Designing a minibinder against a bacterial nucleoside 2-deoxyribosyltransferase

A lone histidine supplied the only aromatic ring in the site examined here, a mostly helical surface on a bacterial nucleoside 2-deoxyribosyltransferase. Around it lay leucines, alanines, small polar residues and a few charged side chains.

Target sequence: MDVSIVRPIFVSRPTWVPPQHRSGLDNFKKLLGAHGLEPRSVGVTDHPSQAPLDEVIKLMGRCYGAIILGIPQIEVQSGKLKGDEITSPFSLGTEWNHIEAALAYSLQLPVLVIHDVTVGRGIFDRGAANAFIYAVDFSSDAWALTSNISGALAAWCDRLKPE

Starting binder, 89 residues: QRLSSFEFILEVDGKEFVLDFKVEDNGSATASIESDKGKVEAAAFVRSSNNKVSVLARYLKNGESKLRVFDFDPERDGNKLYASVKDDQ

Predicted starting complex, target first:
Amino acid sequence: MDVSIVRPIFVSRPTWVPPQHRSGLDNFKKLLGAHGLEPRSVGVTDHPSQAPLDEVIKLMGRCYGAIILGIPQIEVQSGKLKGDEITSPFSLGTEWNHIEAALAYSLQLPVLVIHDVTVGRGIFDRGAANAFIYAVDFSSDAWALTSNISGALAAWCDRLKPE
Amino acid sequence: QRLSSFEFILEVDGKEFVLDFKVEDNGSATASIESDKGKVEAAAFVRSSNNKVSVLARYLKNGESKLRVFDFDPERDGNKLYASVKDDQ
């Protein structure tokens, strides 16, 4: 029997995940478990836009750190960006990723950002926050097994409050 | 003291794969092996408080890609951590 204490961590993510990304995220959750971490999210049963900010702040107060998952939610095929025609498709995550990342930062939680290579803008661009931002191909079912991500998670875990 | 290295031995469908892990200062490690018998990719974490080891491994079982966590206690198991995937469906 492992007597290790499970540490809750805040995970910013949408409730809906594209089917091709589900396997890799499930495997990432297994890696979190191996680190003794319990992911907590506002809106696991509800959309994040329905949860008041105070409830997000309360949950974060019980968490040892925060992970921001930039999962594609909006596919941009065309349009204008700052007045210029969009010439390469890209995706956006949920706007709540940015709100929750800013809250986690202001509450001095250690923040780790992982996003799909197609997801950009806001917190997912060259960060205004600490430089723990990683782009991966979420369609890979083993993206969490790469040395870059495995090492990043372990380093972020070392920044969490003591057990 | 955190364990600095170990060997993970995985048996799948009668085939044996041996992966040597070098543990980084932060407790993480990765290893892989590829041969005509197959491919195994793995990431591991060694907890600093008790040296317990978790290995997340990707392997083929009956031609199907599987990904599974194996948990070990090096104080009981030593530095050669063995797992057999025989009845895991």
């Amino acid at each position: 029997m492992d007597v290790s204490i499970v540490r809750p961590i805040f995970v910013s993510r949408p409730t809906w995940v594209p089917p091709q990304h589900r396997s890799g995220l499930d495997n990432f959750k297994k890696l979190l478990g191996a680190h003794g971490l319990e992911p907590r999210s506002v809106g696991v049963t509800d959309h994040p836009s329905q949860a008041p900010l105070d409830e997000v702040i309360k949950l974060m107060g019980r968490c040892y750190g925060a992970i921001i998952l930039g999962i594609p939610q909006i596919e941009v095929q065309s349009g204008k960006l700052k007045g210029d025609e969009i010439t390469s498709p890209f995706s956006l995550g949920t706007e709540w990723n940015h709100i929750e990342a800013a809250l986690a930062y202001s509450l001095q939680l250690p923040v780790l950002v992982i996003h799909d290579v197609t997801v950009g803008r806001g917190i997912f661009d060259r960060g205004a926050a600490n430089a723990f931002i990683y782009a991966v191909d979420f369609s890979s079912d083993a993206w969490a097994l790469t040395s870059n991500i495995s090492g990043a998670l372990a380093a972020w875990c070392d920044r969490l409050k003591p057990e | 003291q955190r364990l600095s290295s170990f060997e993970f031995i995985l048996e799948v469908d009668g085939k044996e794969f041996v992966l040597d892990f070098k543990v980084e200062d932060n407790g993480s490690a990765t290893a892989s092996i590829e041969s005509d018998k197959g491919k195994v990719e793995a990431a591991a974490f060694v907890r600093s408080s008790n040296n317990k080891v978790s290995v997340l491994a990707r392997y083929l079982k009956n031609g199907e890609s599987k990904l599974r966590v194996f948990d070990f206690d090096p104080e009981r198991d030593g530095n050669k951590l063995y797992a057999s995937v025989k009845d895991d469906q």

All structures and binding effects described here were computed, and none was measured. A script made each design by introducing a substitution into the template, meaning the best binder so far. The first template was the starting binder, which the model could not place on the target with confidence.

1. The substitution p.Arg47Glu, in the binder's fourth strand, left the ranking about where it was. It reversed a charge, but neither version had a reliable position on the target, so no contacts could be compared. The template was retained.

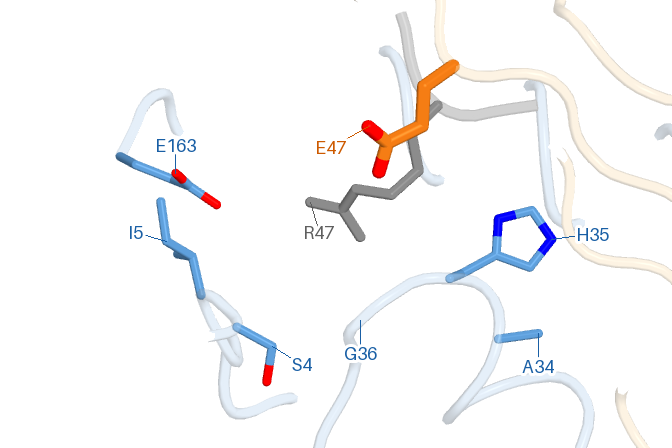
Close-up of p.Arg47Glu with target Ala34, His35 and Glu163 among the residues drawn; in all close-ups the old side chain is gray, the new one orange and target residues blue. Throughout, dashed lines are the polar contacts of just the one model drawn; the description keeps to bonds found in a majority of the models.

2. With p.Phe45Trp, also in strand 4, the design was about as likely to bind as the template, by the model. The phenylalanine had no dependable placement, whereas the larger tryptophan ring lay against target His35 and Ala154. These contacts brought no clear advantage, and phenylalanine stayed.

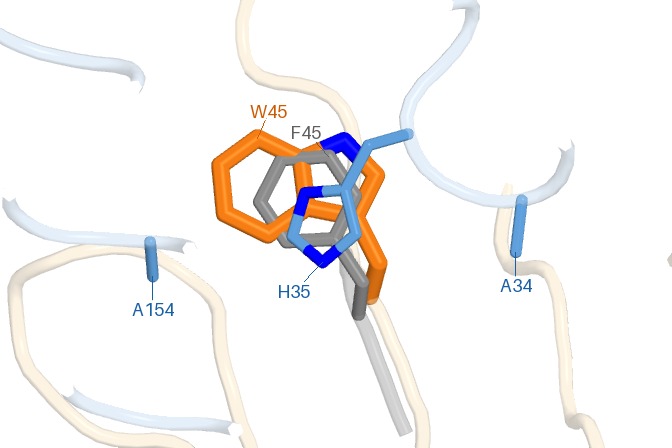
The p.Phe45Trp substitution with target Ala34, His35 and Ala154.

3. The design carrying p.Arg47Gln ranked level with the template and was set aside. With neutral glutamine, the binder's placement remained uncertain. Neither removing nor reversing the charge at this strand 4 position had settled the complex.

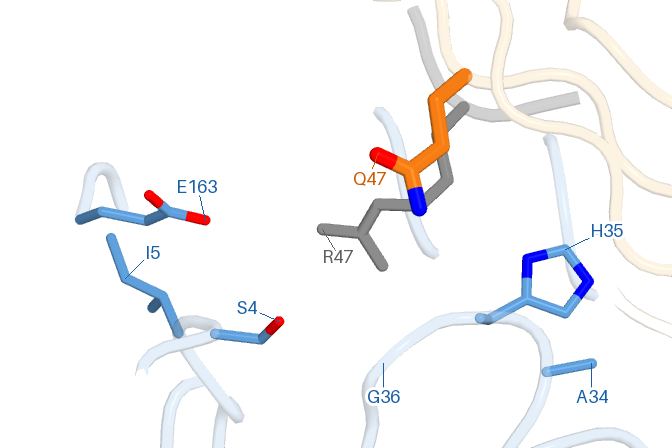
The p.Arg47Gln substitution with target residues including Ala34, His35 and Glu163.

4. In strand 6, p.Val69Ile made no appreciable difference to the ranking. Isoleucine added one carbon to an already branched, hydrophobic side chain, and the binder still had no well-defined docking position. Valine was kept.

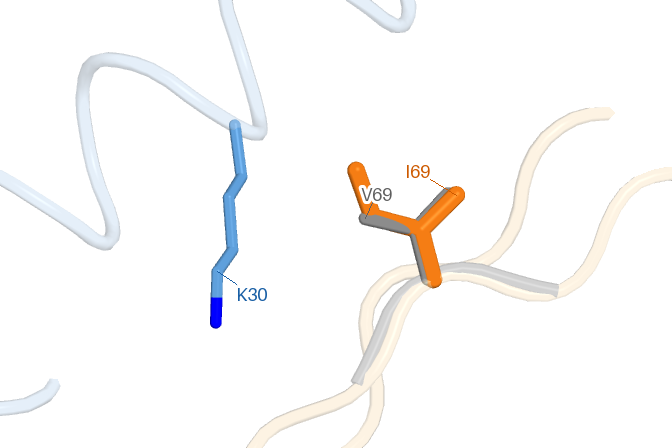
The p.Val69Ile substitution with target Lys30.

5. After p.Ala43Lys, the design ranked lower and was dropped. A long, charged side chain had replaced a methyl group in strand 4. Lysine may have been harder to accommodate, but with neither binder reliably docked, contacts could not explain the loss.

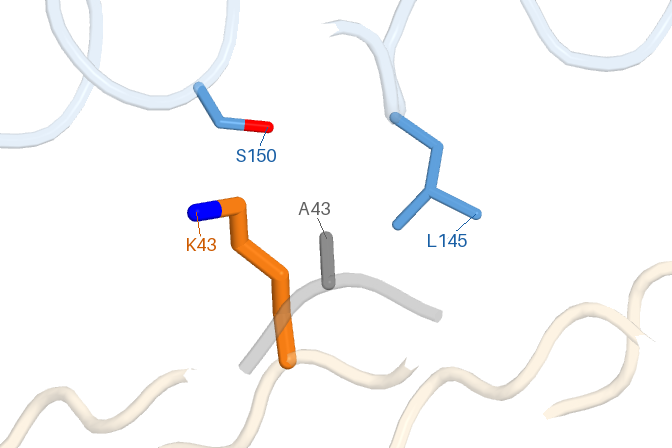
The p.Ala43Lys substitution with target Leu145 and Ser150.

6. The modelled interface improved greatly with p.Leu67Met, in strand 6. Where the leucine version had lacked a credible placement, methionine rested against target Asn27, Ala142 and Leu145, and its backbone formed a hydrogen bond with target Lys30. The longer, unbranched side chain probably fitted this partly hydrophobic surface better than leucine. This design became the template.

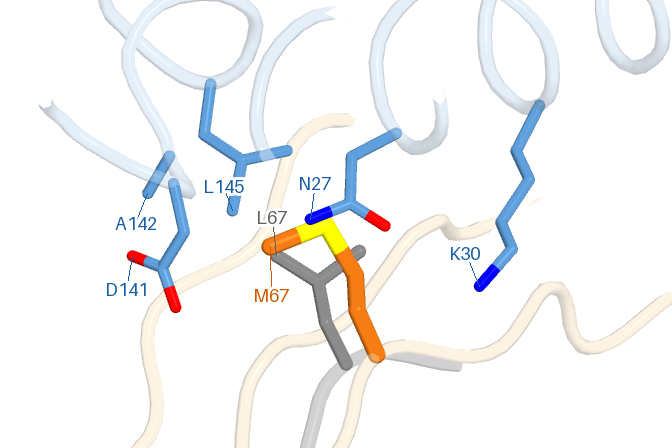
The p.Leu67Met substitution with target Asn27, Lys30, Asp141, Ala142 and Leu145.

7. The substitution p.Ala42Leu made binding less likely, by the model. At this strand 4 position, alanine and leucine alike only grazed target Leu145. The extra hydrophobic bulk gained no packing, and the contacts did not reveal why it did harm. Alanine remained.

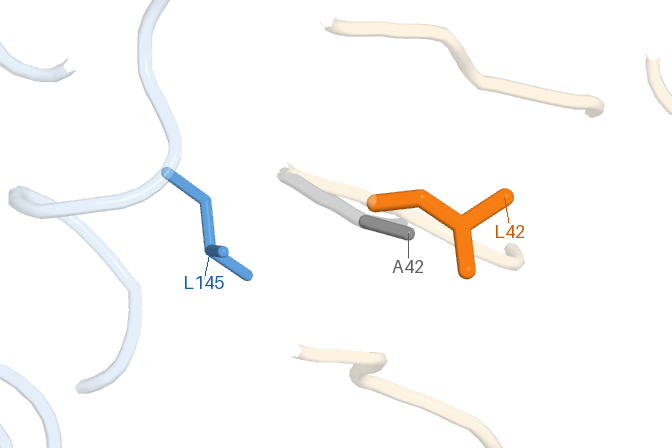
The p.Ala42Leu substitution with target Leu145.

8. A charge reversal in a binder loop, p.Lys37Asp, left the modelled interface essentially unchanged. Neither side chain kept up any contact with the target, which presumably explained why the sign of the charge mattered so little. The substitution was not adopted.

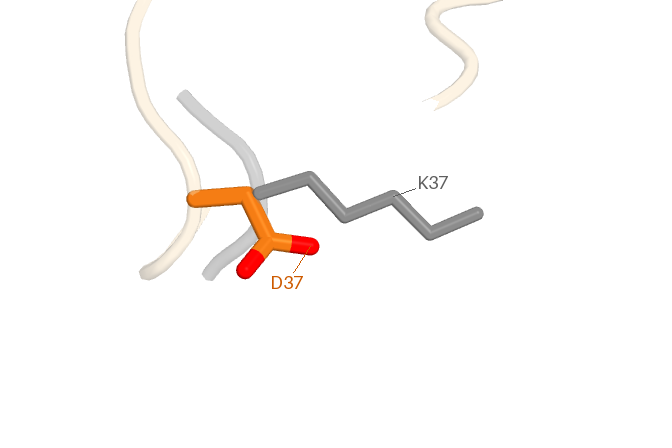
The p.Lys37Asp substitution, with no target residue near enough to be drawn.

9. With p.Leu56Glu, in strand 5, the modelled interface deteriorated sharply. Leucine had nestled against target Lys30, Leu31 and Leu145, whereas the glutamate design could no longer be docked with confidence. Two leucines and the hydrocarbon stem of a lysine make a nonpolar setting, where burying a carboxylate was probably costly despite the lysine's positive charge. The template kept its leucine.

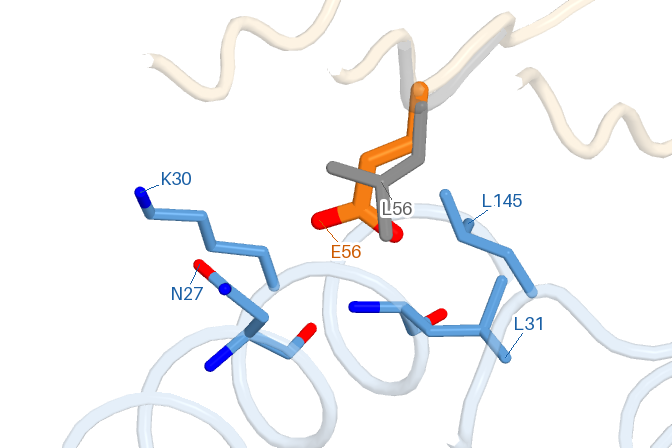
The p.Leu56Glu variant laid onto the template's pose, with target Asn27, Lys30, Leu31 and Leu145.

10. The loop substitution p.Asn26His produced a design that ranked far higher. Asparagine had touched target Ala154 and formed a hydrogen bond with the backbone of target Gly151. Histidine gave up that bond, packed against target Ala154, Ala155 and Asp158, and hydrogen-bonded to the aspartate. Its ring apparently suited this spot by offering both a flat face for the alanines and a polar nitrogen for the acid. The new template carried His26 and Met67.

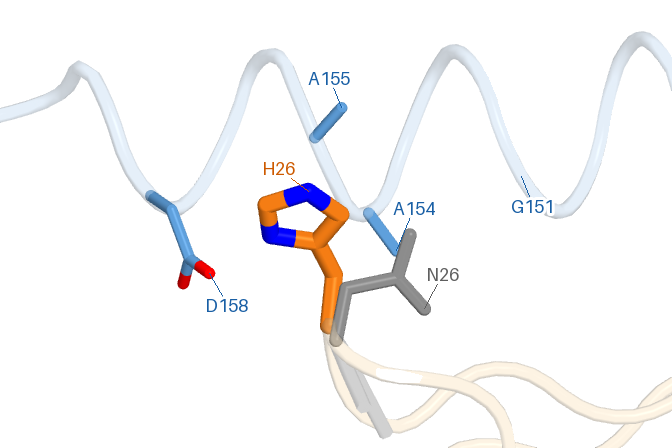
The p.Asn26His substitution with target Gly151, Ala154, Ala155 and Asp158.

11. Binding was about equally likely after p.Phe45Ile, by the model. In strand 4, phenylalanine had leaned on target His35, and isoleucine touched both His35 and its neighbor Ala34. An aromatic partner therefore seemed unnecessary for the target's histidine, but the additional contact earned nothing, and the template stood.

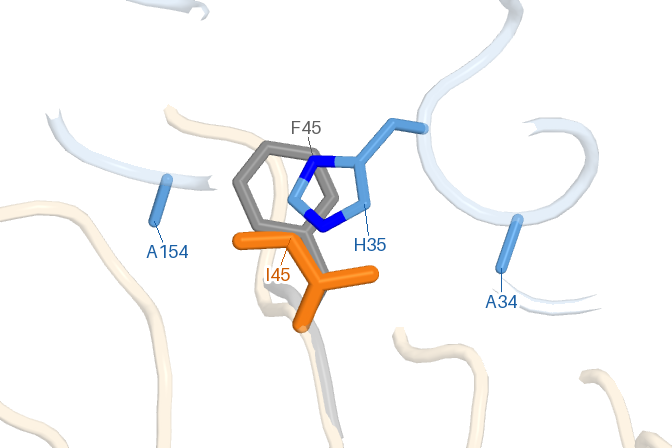
The p.Phe45Ile substitution with target Ala34, His35 and Ala154.

12. Back in strand 6, p.Met67Phe improved the modelled interface. Phenylalanine preserved methionine's packing against target Asn27, Ala142 and Leu145, along with the hydrogen bond from its own backbone to target Lys30, and it also reached target Asp141. The broad, rigid ring may have covered this surface more fully. Since leucine, methionine and phenylalanine are all hydrophobic, shape and reach probably separated them. The template now carried His26 and Phe67.

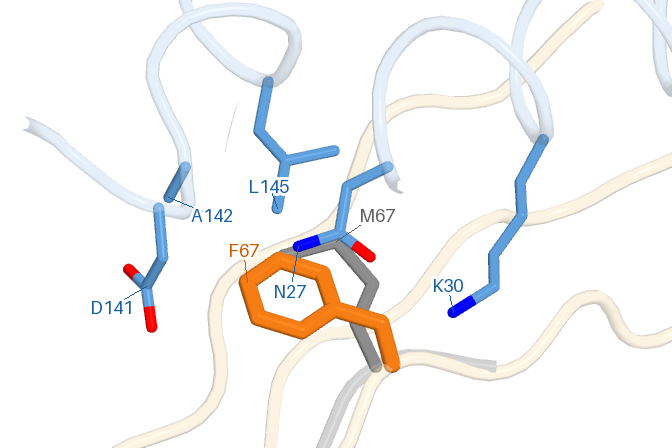
The p.Met67Phe substitution with target Asn27, Lys30, Asp141, Ala142 and Leu145.

13. The design with p.Ser48Leu ranked much the same as the template. Neither serine nor leucine made lasting contact with the target from this binder loop, so the added hydrophobic surface seemingly had nothing to pack against. Serine was retained.

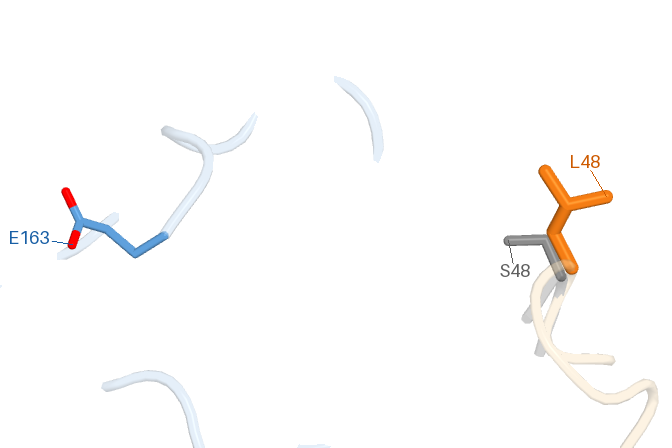
The p.Ser48Leu substitution with target Glu163.

14. In strand 5, p.Arg58Leu left the design neither clearly more nor less likely to bind, by the model. Arginine's salt bridge with target Asp141 gave way to leucine packing against target Asp141 and Ala142. Elsewhere, binder Phe67 gained packing on target Lys30 but lost it on Asp141, while binder Ser54 and Leu56 lost touch with target Ala34 and Leu145, respectively. The gains and losses may have balanced, and the salt bridge appeared replaceable. Arginine stayed in the template.

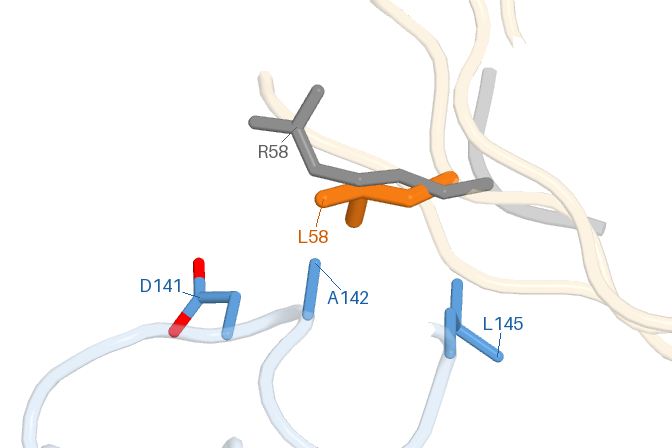
The p.Arg58Leu substitution with target Asp141, Ala142 and Leu145.

15. Also in strand 5, p.Ser54Glu ranked far lower and was discarded. Glutamate lay against target Ala34, as serine had. Binder Ser65 even gained a hydrogen bond to target Asp141, and binder Phe67 gained packing on target Lys30, so the contacts alone did not account for the decline. One possibility was that a larger, charged group fitted poorly beside a nonpolar alanine that could not compensate for its charge.

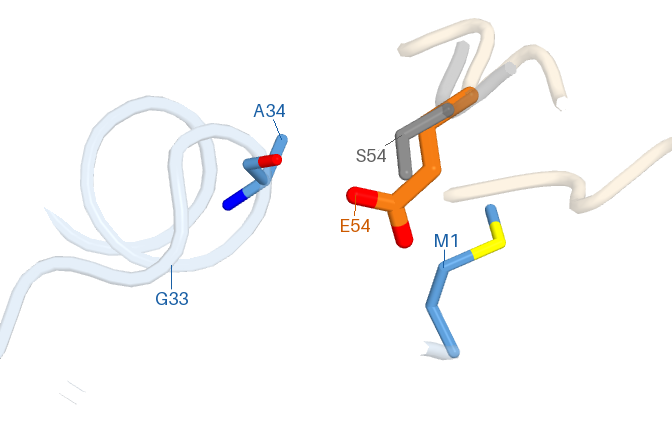
The p.Ser54Glu substitution with target Met1, Gly33 and Ala34.

16. Made again, now on the template carrying Phe67, p.Phe45Ile left the modelled interface about as good as before. Isoleucine once more touched target Ala34 as well as His35, while binder Arg47 lost its hydrogen bond to the backbone of target Ala34. The two changes may have offset each other, and phenylalanine was kept.

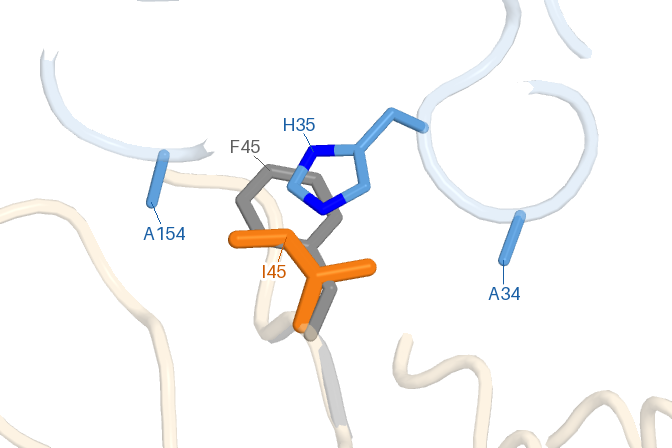
The p.Phe45Ile substitution in the Phe67 template, with target Ala34, His35 and Ala154.

The best design overall was number 12, which differed from the starting binder by p.Asn26His and p.Leu67Phe, the latter reached by way of methionine. It ranked far higher than the start, and its interface was predicted with confidence.

Final binder: QRLSSFEFILEVDGKEFVLDFKVEDHGSATASIESDKGKVEAAAFVRSSNNKVSVLARYLKNGESKFRVFDFDPERDGNKLYASVKDDQ

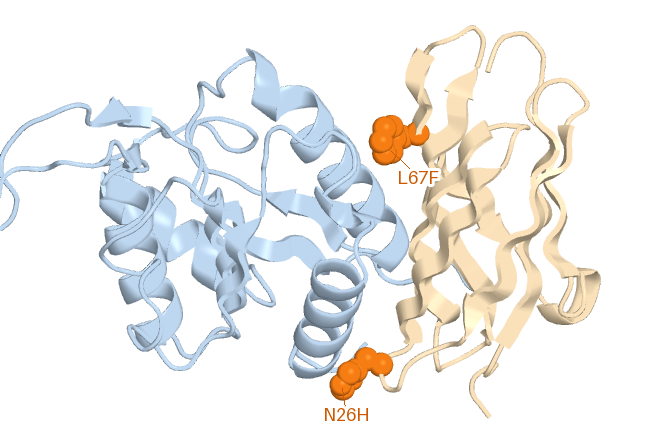
The whole final complex, with the target pale blue, the binder pale orange and the side chains that differ from the start as orange spheres.

The predictions favored a binder whose strands presented a hydrophobic patch to the target around Leu145. Binder position 56 did well with leucine, which met target Lys30, Leu31 and Leu145. At binder position 67, phenylalanine outranked methionine, which far outranked leucine. The loop at binder position 26 was best served by histidine, which combined packing on target Ala154 and Ala155 with a hydrogen bond to Asp158.

Among the supporting binder residues, small Ser54 and Ala43 sat against target Ala34 and Leu145, respectively. Binder Thr30 packed on target Ser147, Val69 packed on target Lys30, and Arg47 hydrogen-bonded to the backbone of target Ala34. Binder position 45, facing target His35, accepted phenylalanine or isoleucine, and position 58, facing target Asp141, accepted arginine or leucine. Substitutions at binder loop positions 37 and 48, which made no steady contact, offered nothing.

Above all, the predictions favored keeping glutamate out of binder positions 54 and 56. They also favored alanine over leucine at position 42 and over lysine at position 43, although the latter was tested only before the binder had a reliable placement.